# Designing a minibinder against a Bacteroides thiol-disulfide oxidoreductase

Target sequence: SNAKVTVGKSAPYFSLPNEKGEKLSRSAERFRNRYLLLNFWASWCDPQPEANAELKRLNKEYKKNKNFAMLGISLDIDREAWETAIKKDTLSWDQVCDFTGLSSETAKQYAILTLPTNILLSPTGKILARDIQGEALTGKLKELLKTE

Starting binder, 93 residues: SEVDKLAQKIAKFKREHKEALGMKITASLDDDDGYPVLRFKIEFKNKSALRKFLKFLKSQPNDKITMEEDIDIDDDDVELELSIRDNRSRRRR

In silico complex, binder last:
Amino acid sequence: SNAKVTVGKSAPYFSLPNEKGEKLSRSAERFRNRYLLLNFWASWCDPQPEANAELKRLNKEYKKNKNFAMLGISLDIDREAWETAIKKDTLSWDQVCDFTGLSSETAKQYAILTLPTNILLSPTGKILARDIQGEALTGKLKELLKTE
Amino acid sequence: SEVDKLAQKIAKFKREHKEALGMKITASLDDDDGYPVLRFKIEFKNKSALRKFLKFLKSQPNDKITMEEDIDIDDDDVELELSIRDNRSRRRR
């Protein structure tokens, strides 16, 4: 059962290194008390059409909003593939990867079944939505962040 | 794992050929009775692009991996569904 990763439940813990090797968790200052959009991805698969454009638009729109943050969690095993994809696709929000690939403990705990997958967390770390994208994601964020 | 390594080789091939072949790759992670299966759904611009990718796969022999290919071609779509798993992890019923 995936009861611990359903909407309304507390999200599993994670602690994963960014490009500089700094371990980031939900308690990191840049994520504390914020809505947090987790984007699970890998360089070997492509998002749905316009999905990356949407993430970039959200990043730009909410860049200065102190109540929102985004985090990319990659299932790559090769650092160069990961860093190249970040640069080529302009994934300019916080990015982490521990290079464990399909053996990723975080992906297992979050019950990741497809890539890419978005998961939206509340400021207290509860799961608000899974597999959310497009107008559903945009609308949800406008409602939660009181922007129009 | 050997499955992860193949996925990374596919990523490299995609980076080198994406625009020319019109490749789009999505993936799912299945749990088949405790054994992970990685499934790719790969779209291609045309039949020639698919053949180039299949030639690439044949050049990557790995007897530690089982690959199952399901090809779907119609007037507007050329698609490969590729399922890969580690041979050393025998499938349990």
């Amino acid at each position: 059962s995936n009861a611990k990763v359903t909407v309304g439940k507390s999200a599993p813990y994670f602690s994963l290194p960014n490009e500089k090797g700094e371990k980031l968790s939900r308690s990191a200052e840049r994520f504390r008390n914020r809505y947090l959009l987790l984007n699970f991805w890998a360089s070997w698969c492509d998002p749905q059409p316009e999905a990356n454009a949407e993430l970039k638009r959200l990043n730009k729109e909410y860049k200065k909003n102190k109540n929102f943050a985004m985090l990319g969690i990659s299932l790559d095993i090769d650092r160069e593939a990961w860093e190249t994809a970040i640069k080529k696709d302009t994934l300019s929000w916080d990015q982490v990867c521990d290079f464990t690939g399909l053996s990723s403990e975080t992906a297992k705990q979050y019950a990741i079944l497809t890539l890419p997958t978005n998961i939206l967390l509340s400021p207290t770390g509860k799961i608000l939505a899974r597999d959310i994208q497009g107008e559903a994601l945009t609308g949800k964020l406008k409602e939660l962040l009181k922007t129009e | 794992s050997e499955v992860d390594k193949l996925a990374q080789k596919i990523a490299k091939f995609k980076r080198e050929h994406k625009e020319a072949l019109g490749m789009k790759i999505t993936a799912s992670l299945d749990d088949d009775d405790g054994y992970p299966v990685l499934r790719f759904k790969i779209e291609f611009k045309n039949k020639s692009a698919l053949r180039k990718f299949l030639k690439f796969l044949k050049s990557q022999p790995n007897d530690k991996i089982t690959m199952e290919e399901d090809i779907d071609i119609d007037d507007d779509d050329v698609e490969l569904e590729l399922s890969i798993r580690d041979n050393r992890s025998r499938r349990r019923r």

The site consists mostly of target loops: Ser43 to Pro49, Leu75 to Asp78, Thr100 to Leu102 and Ile112 to Leu115. The binder meets them with its first helix and first two strands. All structures here are computed, and every verdict on binding comes from a predicted interface score rather than an experiment.

Each round is compared with the reference, the best design so far. Edits are always in the binder; otherwise, residues numbered up to 40 are the binder's and higher ones the target's unless stated. Because edits come in groups, explanations are inferences.

## The first helix and the strands around Trp44

Problem 1. How do Gln8→Tyr, Lys14→His and Leu29→Phe affect the starting design?

Solution. The variant is inferior by the score. Tyr8 loses glutamine's hydrogen bond to Asp76, and His14 hydrogen-bonds to Asp46 where lysine formed a salt bridge. Phe29 reaches more target leucines, apparently without making up for those polar losses.

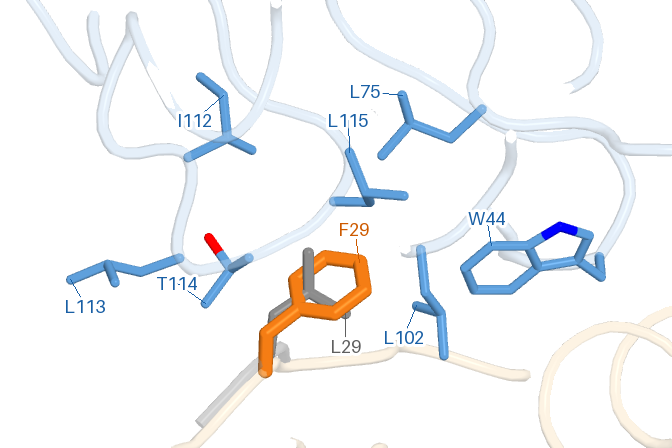
Leu29→Phe near target Leu75, Leu102 and Leu115, with the old side chain gray, the new one orange and target residues blue. Only one of the repeated predictions is pictured each time, with dashes for its possible hydrogen bonds; the discussion ignores those that don't recur across predictions.

Problem 2. What follows from Lys14→Leu, Ala27→Lys and Leu38→Ile?

Solution. They are predicted to destabilize the complex greatly, and no reliable binding arrangement emerges. Leucine cannot keep the Asp46 salt bridge, and a long lysine may fit poorly where Ala27 lay against Trp44.

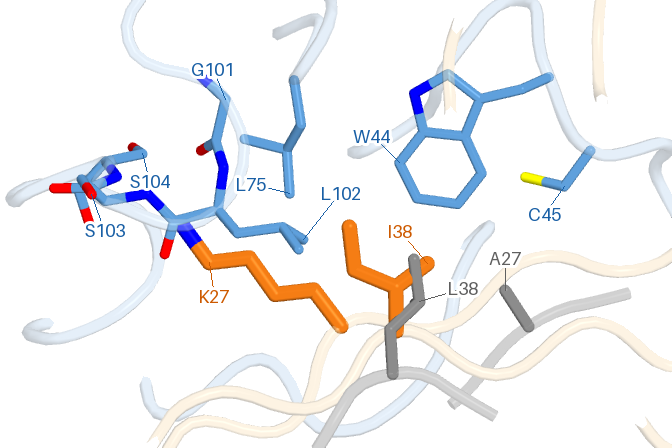
Ala27→Lys and Leu38→Ile, overlaid on the reference pose near target Trp44 and Leu102.

Problem 3. How do Ala11→Ile, Lys18→Val and Leu29→Lys fare?

Solution. The score is essentially unchanged, though the binder shifts. Ile11 still rests on Trp44, and Val18 gives up a salt bridge to Asp46 while Arg15 gains one to Asp78. Lys29 trades packing on Leu102 for a hydrogen bond to its backbone and stays paired with Leu113.

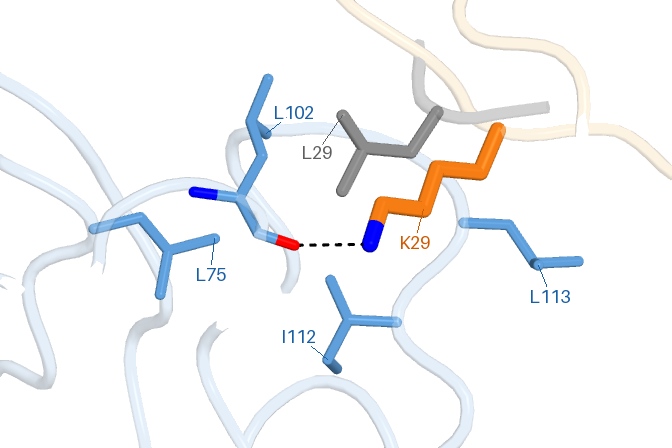
Leu29→Lys beside target Leu102 and Leu113.

Problem 4. What about Ala7→Tyr, Lys14→Gln and Leu38→Asp?

Solution. This design is inferior by the score. Positions 7 and 38 both leave Trp44, whose aromatic ring is an unlikely partner for aspartate. Gln14 bonds to the Trp44 backbone but has no charge to offer Asp46.

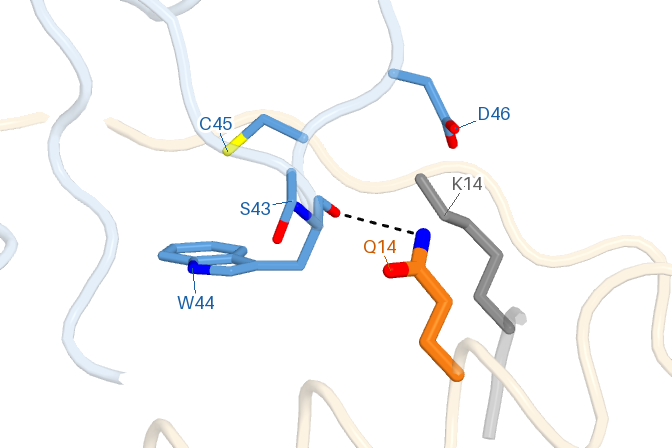
Lys14→Gln beside target Trp44 and Asp46.

Problem 5. Where do Asp4→Glu, Lys18→Asp and Ile25→Met lead?

Solution. The set is predicted to destabilize the complex. Glu4 keeps aspartate's contacts and adds a bond to the Ser103 backbone, but Asp18 replaces attraction to Asp46 with likely repulsion. Met25 also loses isoleucine's packing on Cys45.

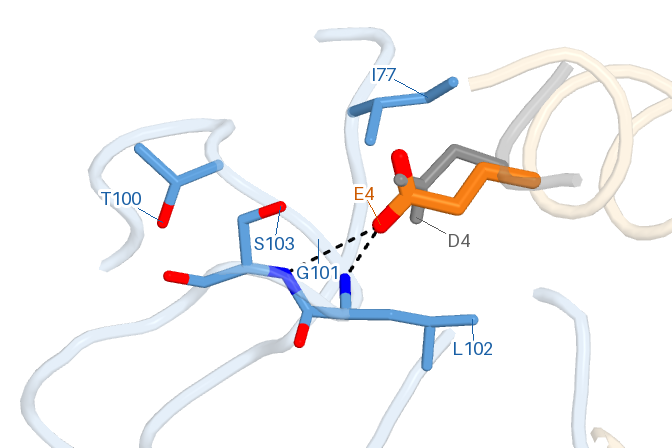
Asp4→Glu near target Ile77, Leu102 and Ser103.

## The first strand and its neighbors

Problem 6. What do Val3→Leu, Ile25→Ala and Leu29→Phe do?

Solution. The score hardly moves, so the reference stays. Leu3 only grazes Leu102, Ala25 lets go of Cys45, and Phe29 adds contact with Leu115. Backbone bonds from position 25 to Asp46 and from 29 to Leu113 survive, and may matter more than these side chains.

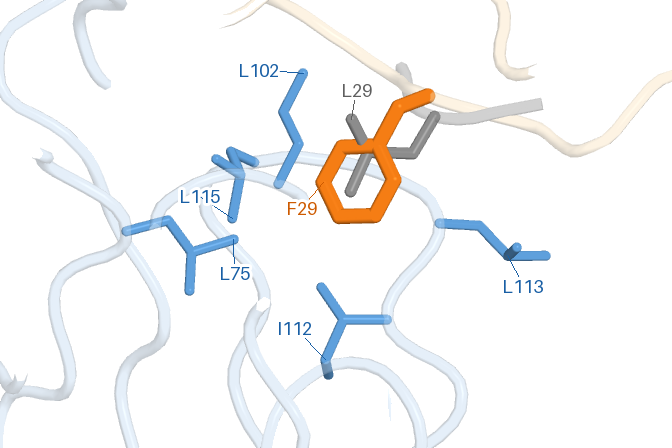
Leu29→Phe among target Leu102, Leu113 and Leu115.

Problem 7. How does the binder respond to Ala11→Val, Lys24→Pro and Ala27→Arg?

Solution. It is inferior by the score. Val11 stays on Trp44 and Arg27 gains a salt bridge to Asp46, but the binder shifts and backbone pairing breaks at positions 25, 27 and 29. Arginine's bulk, or proline's poor fit in a strand, could be responsible.

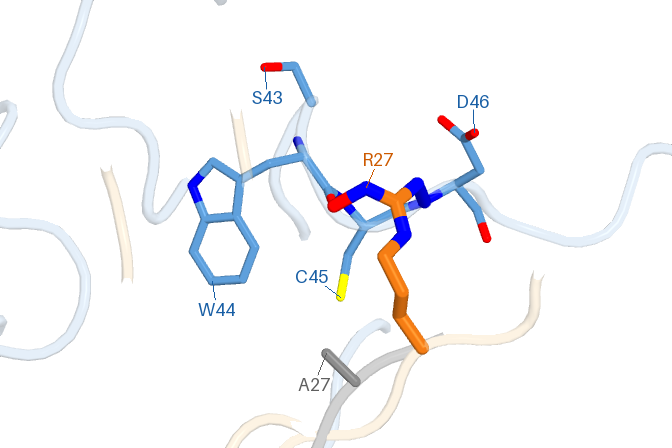
Ala27→Arg beside target Trp44, Cys45 and Asp46.

Problem 8. What comes of Lys24→Ile, Thr26→Arg and Ile84→Phe?

Solution. These edits are predicted to stabilize the complex, and all enter the reference. Lys24 and Thr26 only brushed the target; now Ile24 packs on Asp46 and the longer Arg26 hydrogen-bonds to the Pro47 backbone. This closer fit may outweigh the loss of Lys18's salt bridge. Binder position 84 has no lasting target contact before or after.

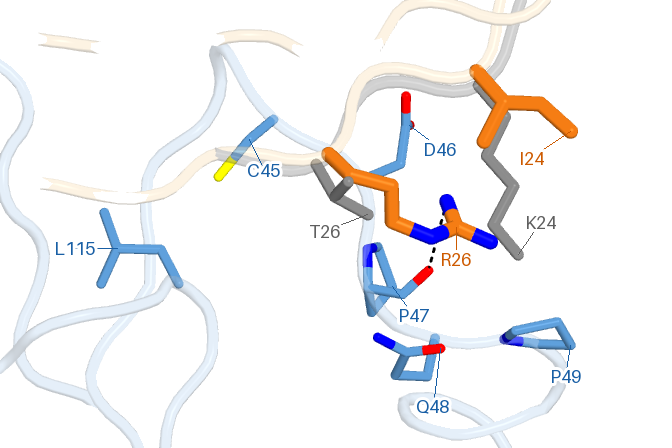
Thr26→Arg and Lys24→Ile along target Asp46, Pro47 and Gln48.

## The helix face beside Trp44 and Asp46

Problem 9. How do Ala7→Val, Ala11→Gly and Ile24→Leu compare?

Solution. The variant is superior by the score and becomes the reference. Val7 stays on Trp44, Gly11 scarcely reaches it, and Leu24 stays on Asp46. Lys14 now packs against both and Lys18 regains its salt bridge, although Gln8 loses its bond to Asp76. Removing the side chain at 11 may let the helix settle differently.

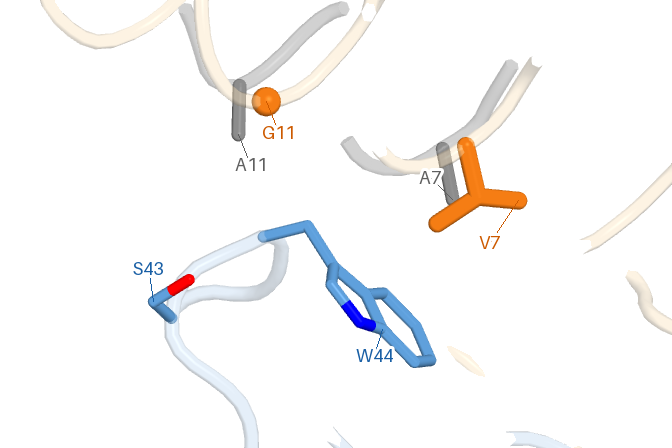
Ala7→Val and Ala11→Gly beside target Ser43 and Trp44.

Problem 10. What is the effect of Lys5→Val, Lys14→Leu and Ser28→Val?

Solution. The prediction is a destabilized complex. Position 5 remains marginal, and Val28 loosens serine's contact with Thr114. Leu14 abandons Trp44 and the Asp46 salt bridge, while Ile25 loses its backbone pairing. A positive charge at 14 seems to help hold this loop.

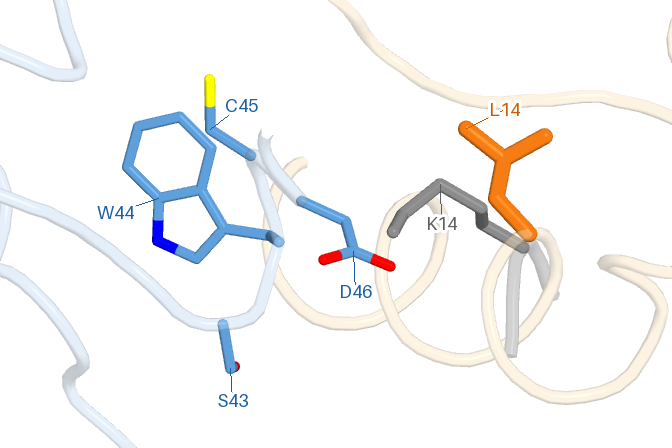
Lys14→Leu near target Trp44 and Asp46.

Problem 11. What happens with Val7→Ala, Lys47→Arg and Asp75→Gly?

Solution. Superior by the score, this design takes over as the reference. The restored Ala7 still touches Trp44, while Gln8 now packs on that ring and hydrogen-bonds to Asp76 and the Asp78 backbone. The smaller alanine may make room for this. Binder positions 47 and 75 make no steady target contact, so contacts cannot explain any part they play.

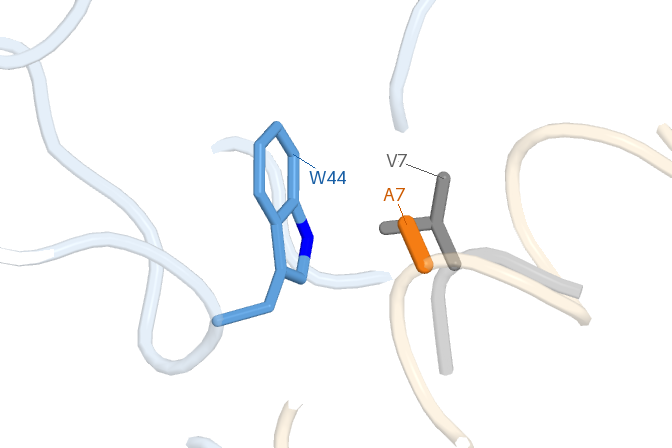
Val7→Ala against target Trp44.

## The Ile77 and Leu102 loops

Problem 12. What results from Asp4→Gly, Met23→Asn and Pro36→Ser?

Solution. The design is far inferior by the score. Asp4 fitted against Ile77, Gly101 and Leu102 and bonded to the Leu102 backbone; glycine keeps almost none of this. Ser36 loses proline's packing on Leu102, Asn23 remains peripheral, and Ile25's backbone bonds to Asp46 disappear.

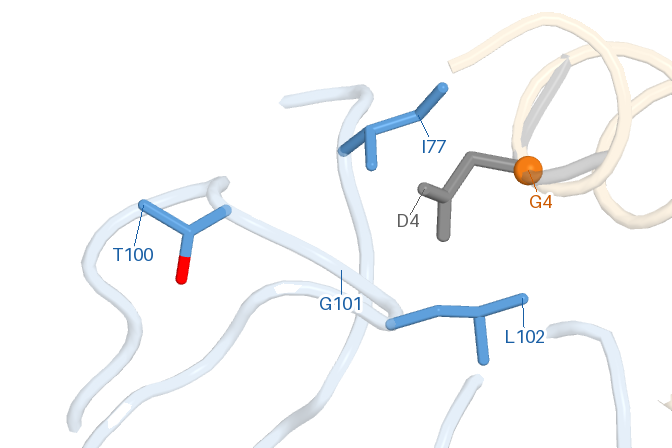
Asp4→Gly near target Ile77, Gly101 and Leu102.

Problem 13. How does the complex take Gln8→Lys, Ile25→Arg and Leu38→Lys?

Solution. Strong destabilization is predicted, and the binder moves. Lys8 forms a salt bridge with Asp78 but loses glutamine's hydrogen bonds. Arg25 leaves Cys45 and Asp46 for Pro47 and Gln48, and Lys38 gives up Trp44 and Leu102, nonpolar surfaces that probably suit leucine better.

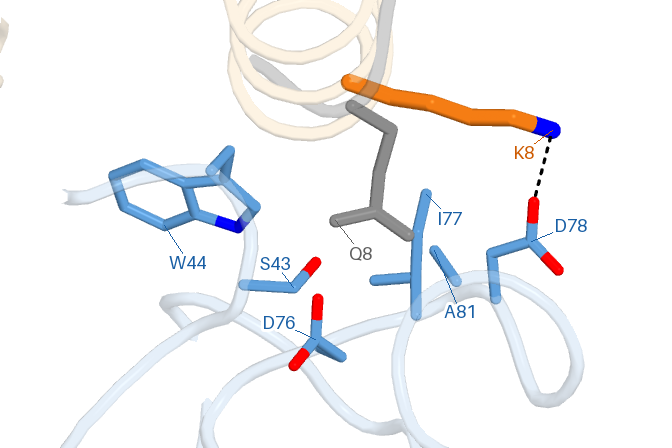
Gln8→Lys near target Trp44, Asp76 and Asp78.

Problem 14. And Asp4→Gly, Gln8→Phe and Ser28→Leu?

Solution. By the score, the result is much inferior. Gly4 loses its hold on Leu102, and Phe8 lies on Asp78 and Ala81 with no side-chain group for hydrogen bonding. Leu28 packs more closely on Thr114, seemingly a small return.

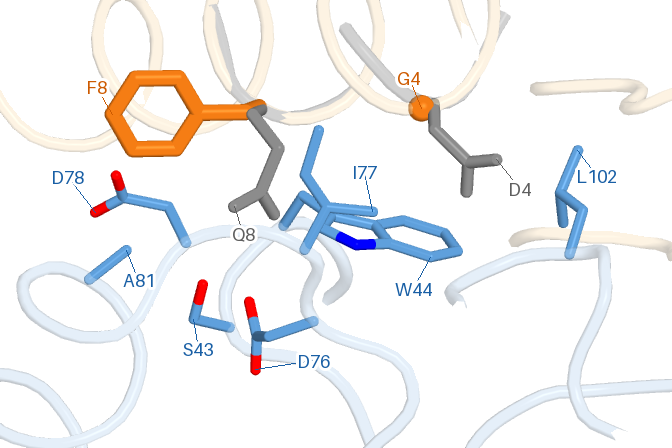
Gln8→Phe and Asp4→Gly near target Ile77, Asp78, Ala81 and Leu102.

Problem 15. What do Asp4→Val, Gln8→Tyr and Arg15→Tyr bring?

Solution. The variant is far inferior by the score, with no trustworthy pose from which to read contacts. Arg15 was barely involved, so losing the polar fit of Asp4 and Gln8 is the likelier cause.

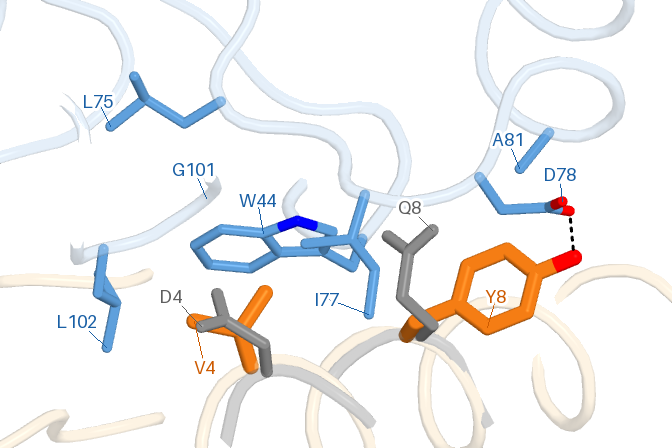
Gln8→Tyr and Asp4→Val near target Trp44, Ile77 and Leu102.

## The second strand and the rim

Problem 16. How do Asp4→Gly, Leu38→Ala and Phe40→Met perform?

Solution. They are predicted to destabilize the complex sharply. Met40 keeps phenylalanine's contact with Trp44, but Ala38 no longer reaches the ring. Gly4 and Ala38 only skim Leu102 and Val3 leaves it, probably exposing that nonpolar side chain.

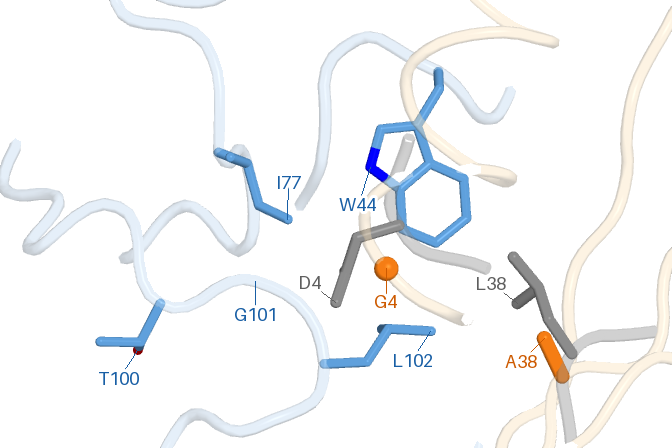
Asp4→Gly and Leu38→Ala near target Trp44 and Leu102.

Problem 17. What changes with Asp4→Glu, Ser28→Asp and Phe40→Tyr?

Solution. The score ranks this design far inferior. Glu4 keeps the Leu102 backbone bond but loses Gly101, Asp28 packs on Thr114, and Tyr40 stays on Trp44. These modest changes hardly explain the drop, though Gln8 also loses its bonds to Asp76 and Asp78.

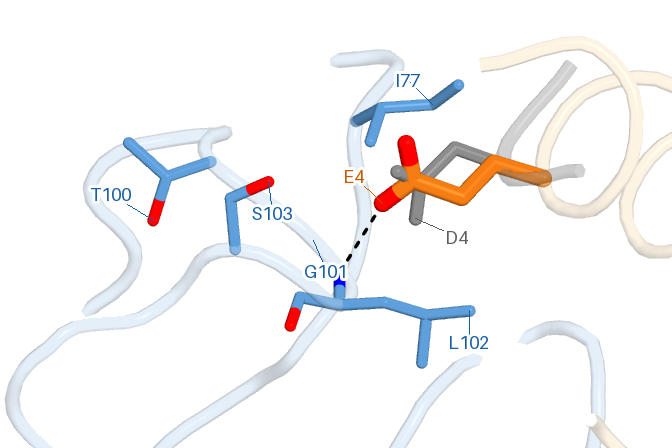
Asp4→Glu near target Ile77, Gly101 and Leu102.

Problem 18. What is the outcome of Ala7→Lys, Arg15→Lys and Leu24→Phe?

Solution. A large destabilization is predicted, and the binder finds no dependable placement. Lys7 may crowd Trp44, or Phe24 may be too bulky beside Asp46; without a pose, neither can be confirmed.

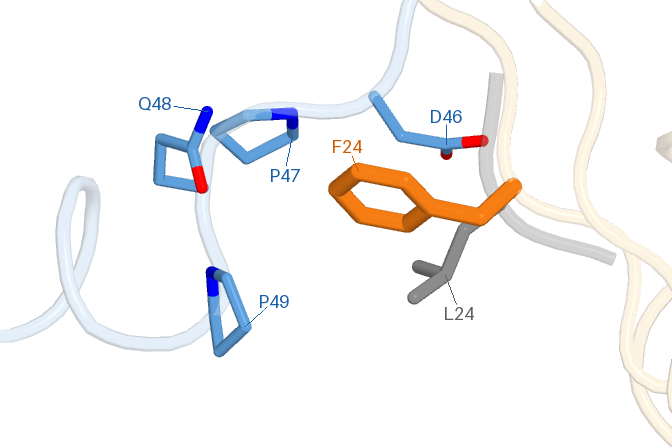
Leu24→Phe near target Asp46, Pro47 and Gln48.

## What the target wants

The best design is that of round 11, far superior to the start by the score and with a confidently predicted interface. It carries Ala11→Gly, Lys24→Leu, Thr26→Arg, Lys47→Arg, Asp75→Gly and Ile84→Phe.

Final sequence: SEVDKLAQKIGKFKREHKEALGMLIRASLDDDDGYPVLRFKIEFKNRSALRKFLKFLKSQPNDKITMEEDIDIDGDDVELELSFRDNRSRRRR

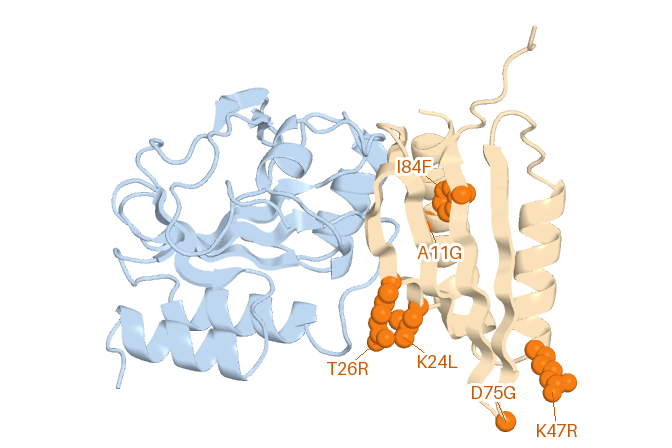
The final complex, with the target pale blue, the binder pale orange and side chains that differ from the start as orange spheres.

No edit was tested alone, but the predictions favor a nonpolar cover for Trp44 and Leu102: Leu38 touches both, Phe40 and a small Ala7 meet the tryptophan, and Val3, Leu29 and Pro36 meet the leucine. They also favor specific polar partners on the helix: a short Asp4 at the Leu102 backbone, Gln8 at Asp76 and Asp78, and a positive Lys14 at Asp46.

Along the first strand, the predictions favor backbone pairing of positions 25, 27 and 29 with Asp46, Leu115 and Leu113, together with an aliphatic residue at 24 and Arg26 reaching Gln48. Side chains at 11 and 29 appear more flexible in identity. The changes to avoid are bulk at 7 or 27, charge at 38, an acid facing Asp46, and replacement of Asp4, Gln8 or Lys14. In these models, a new salt bridge does not make up for lost backbone pairing.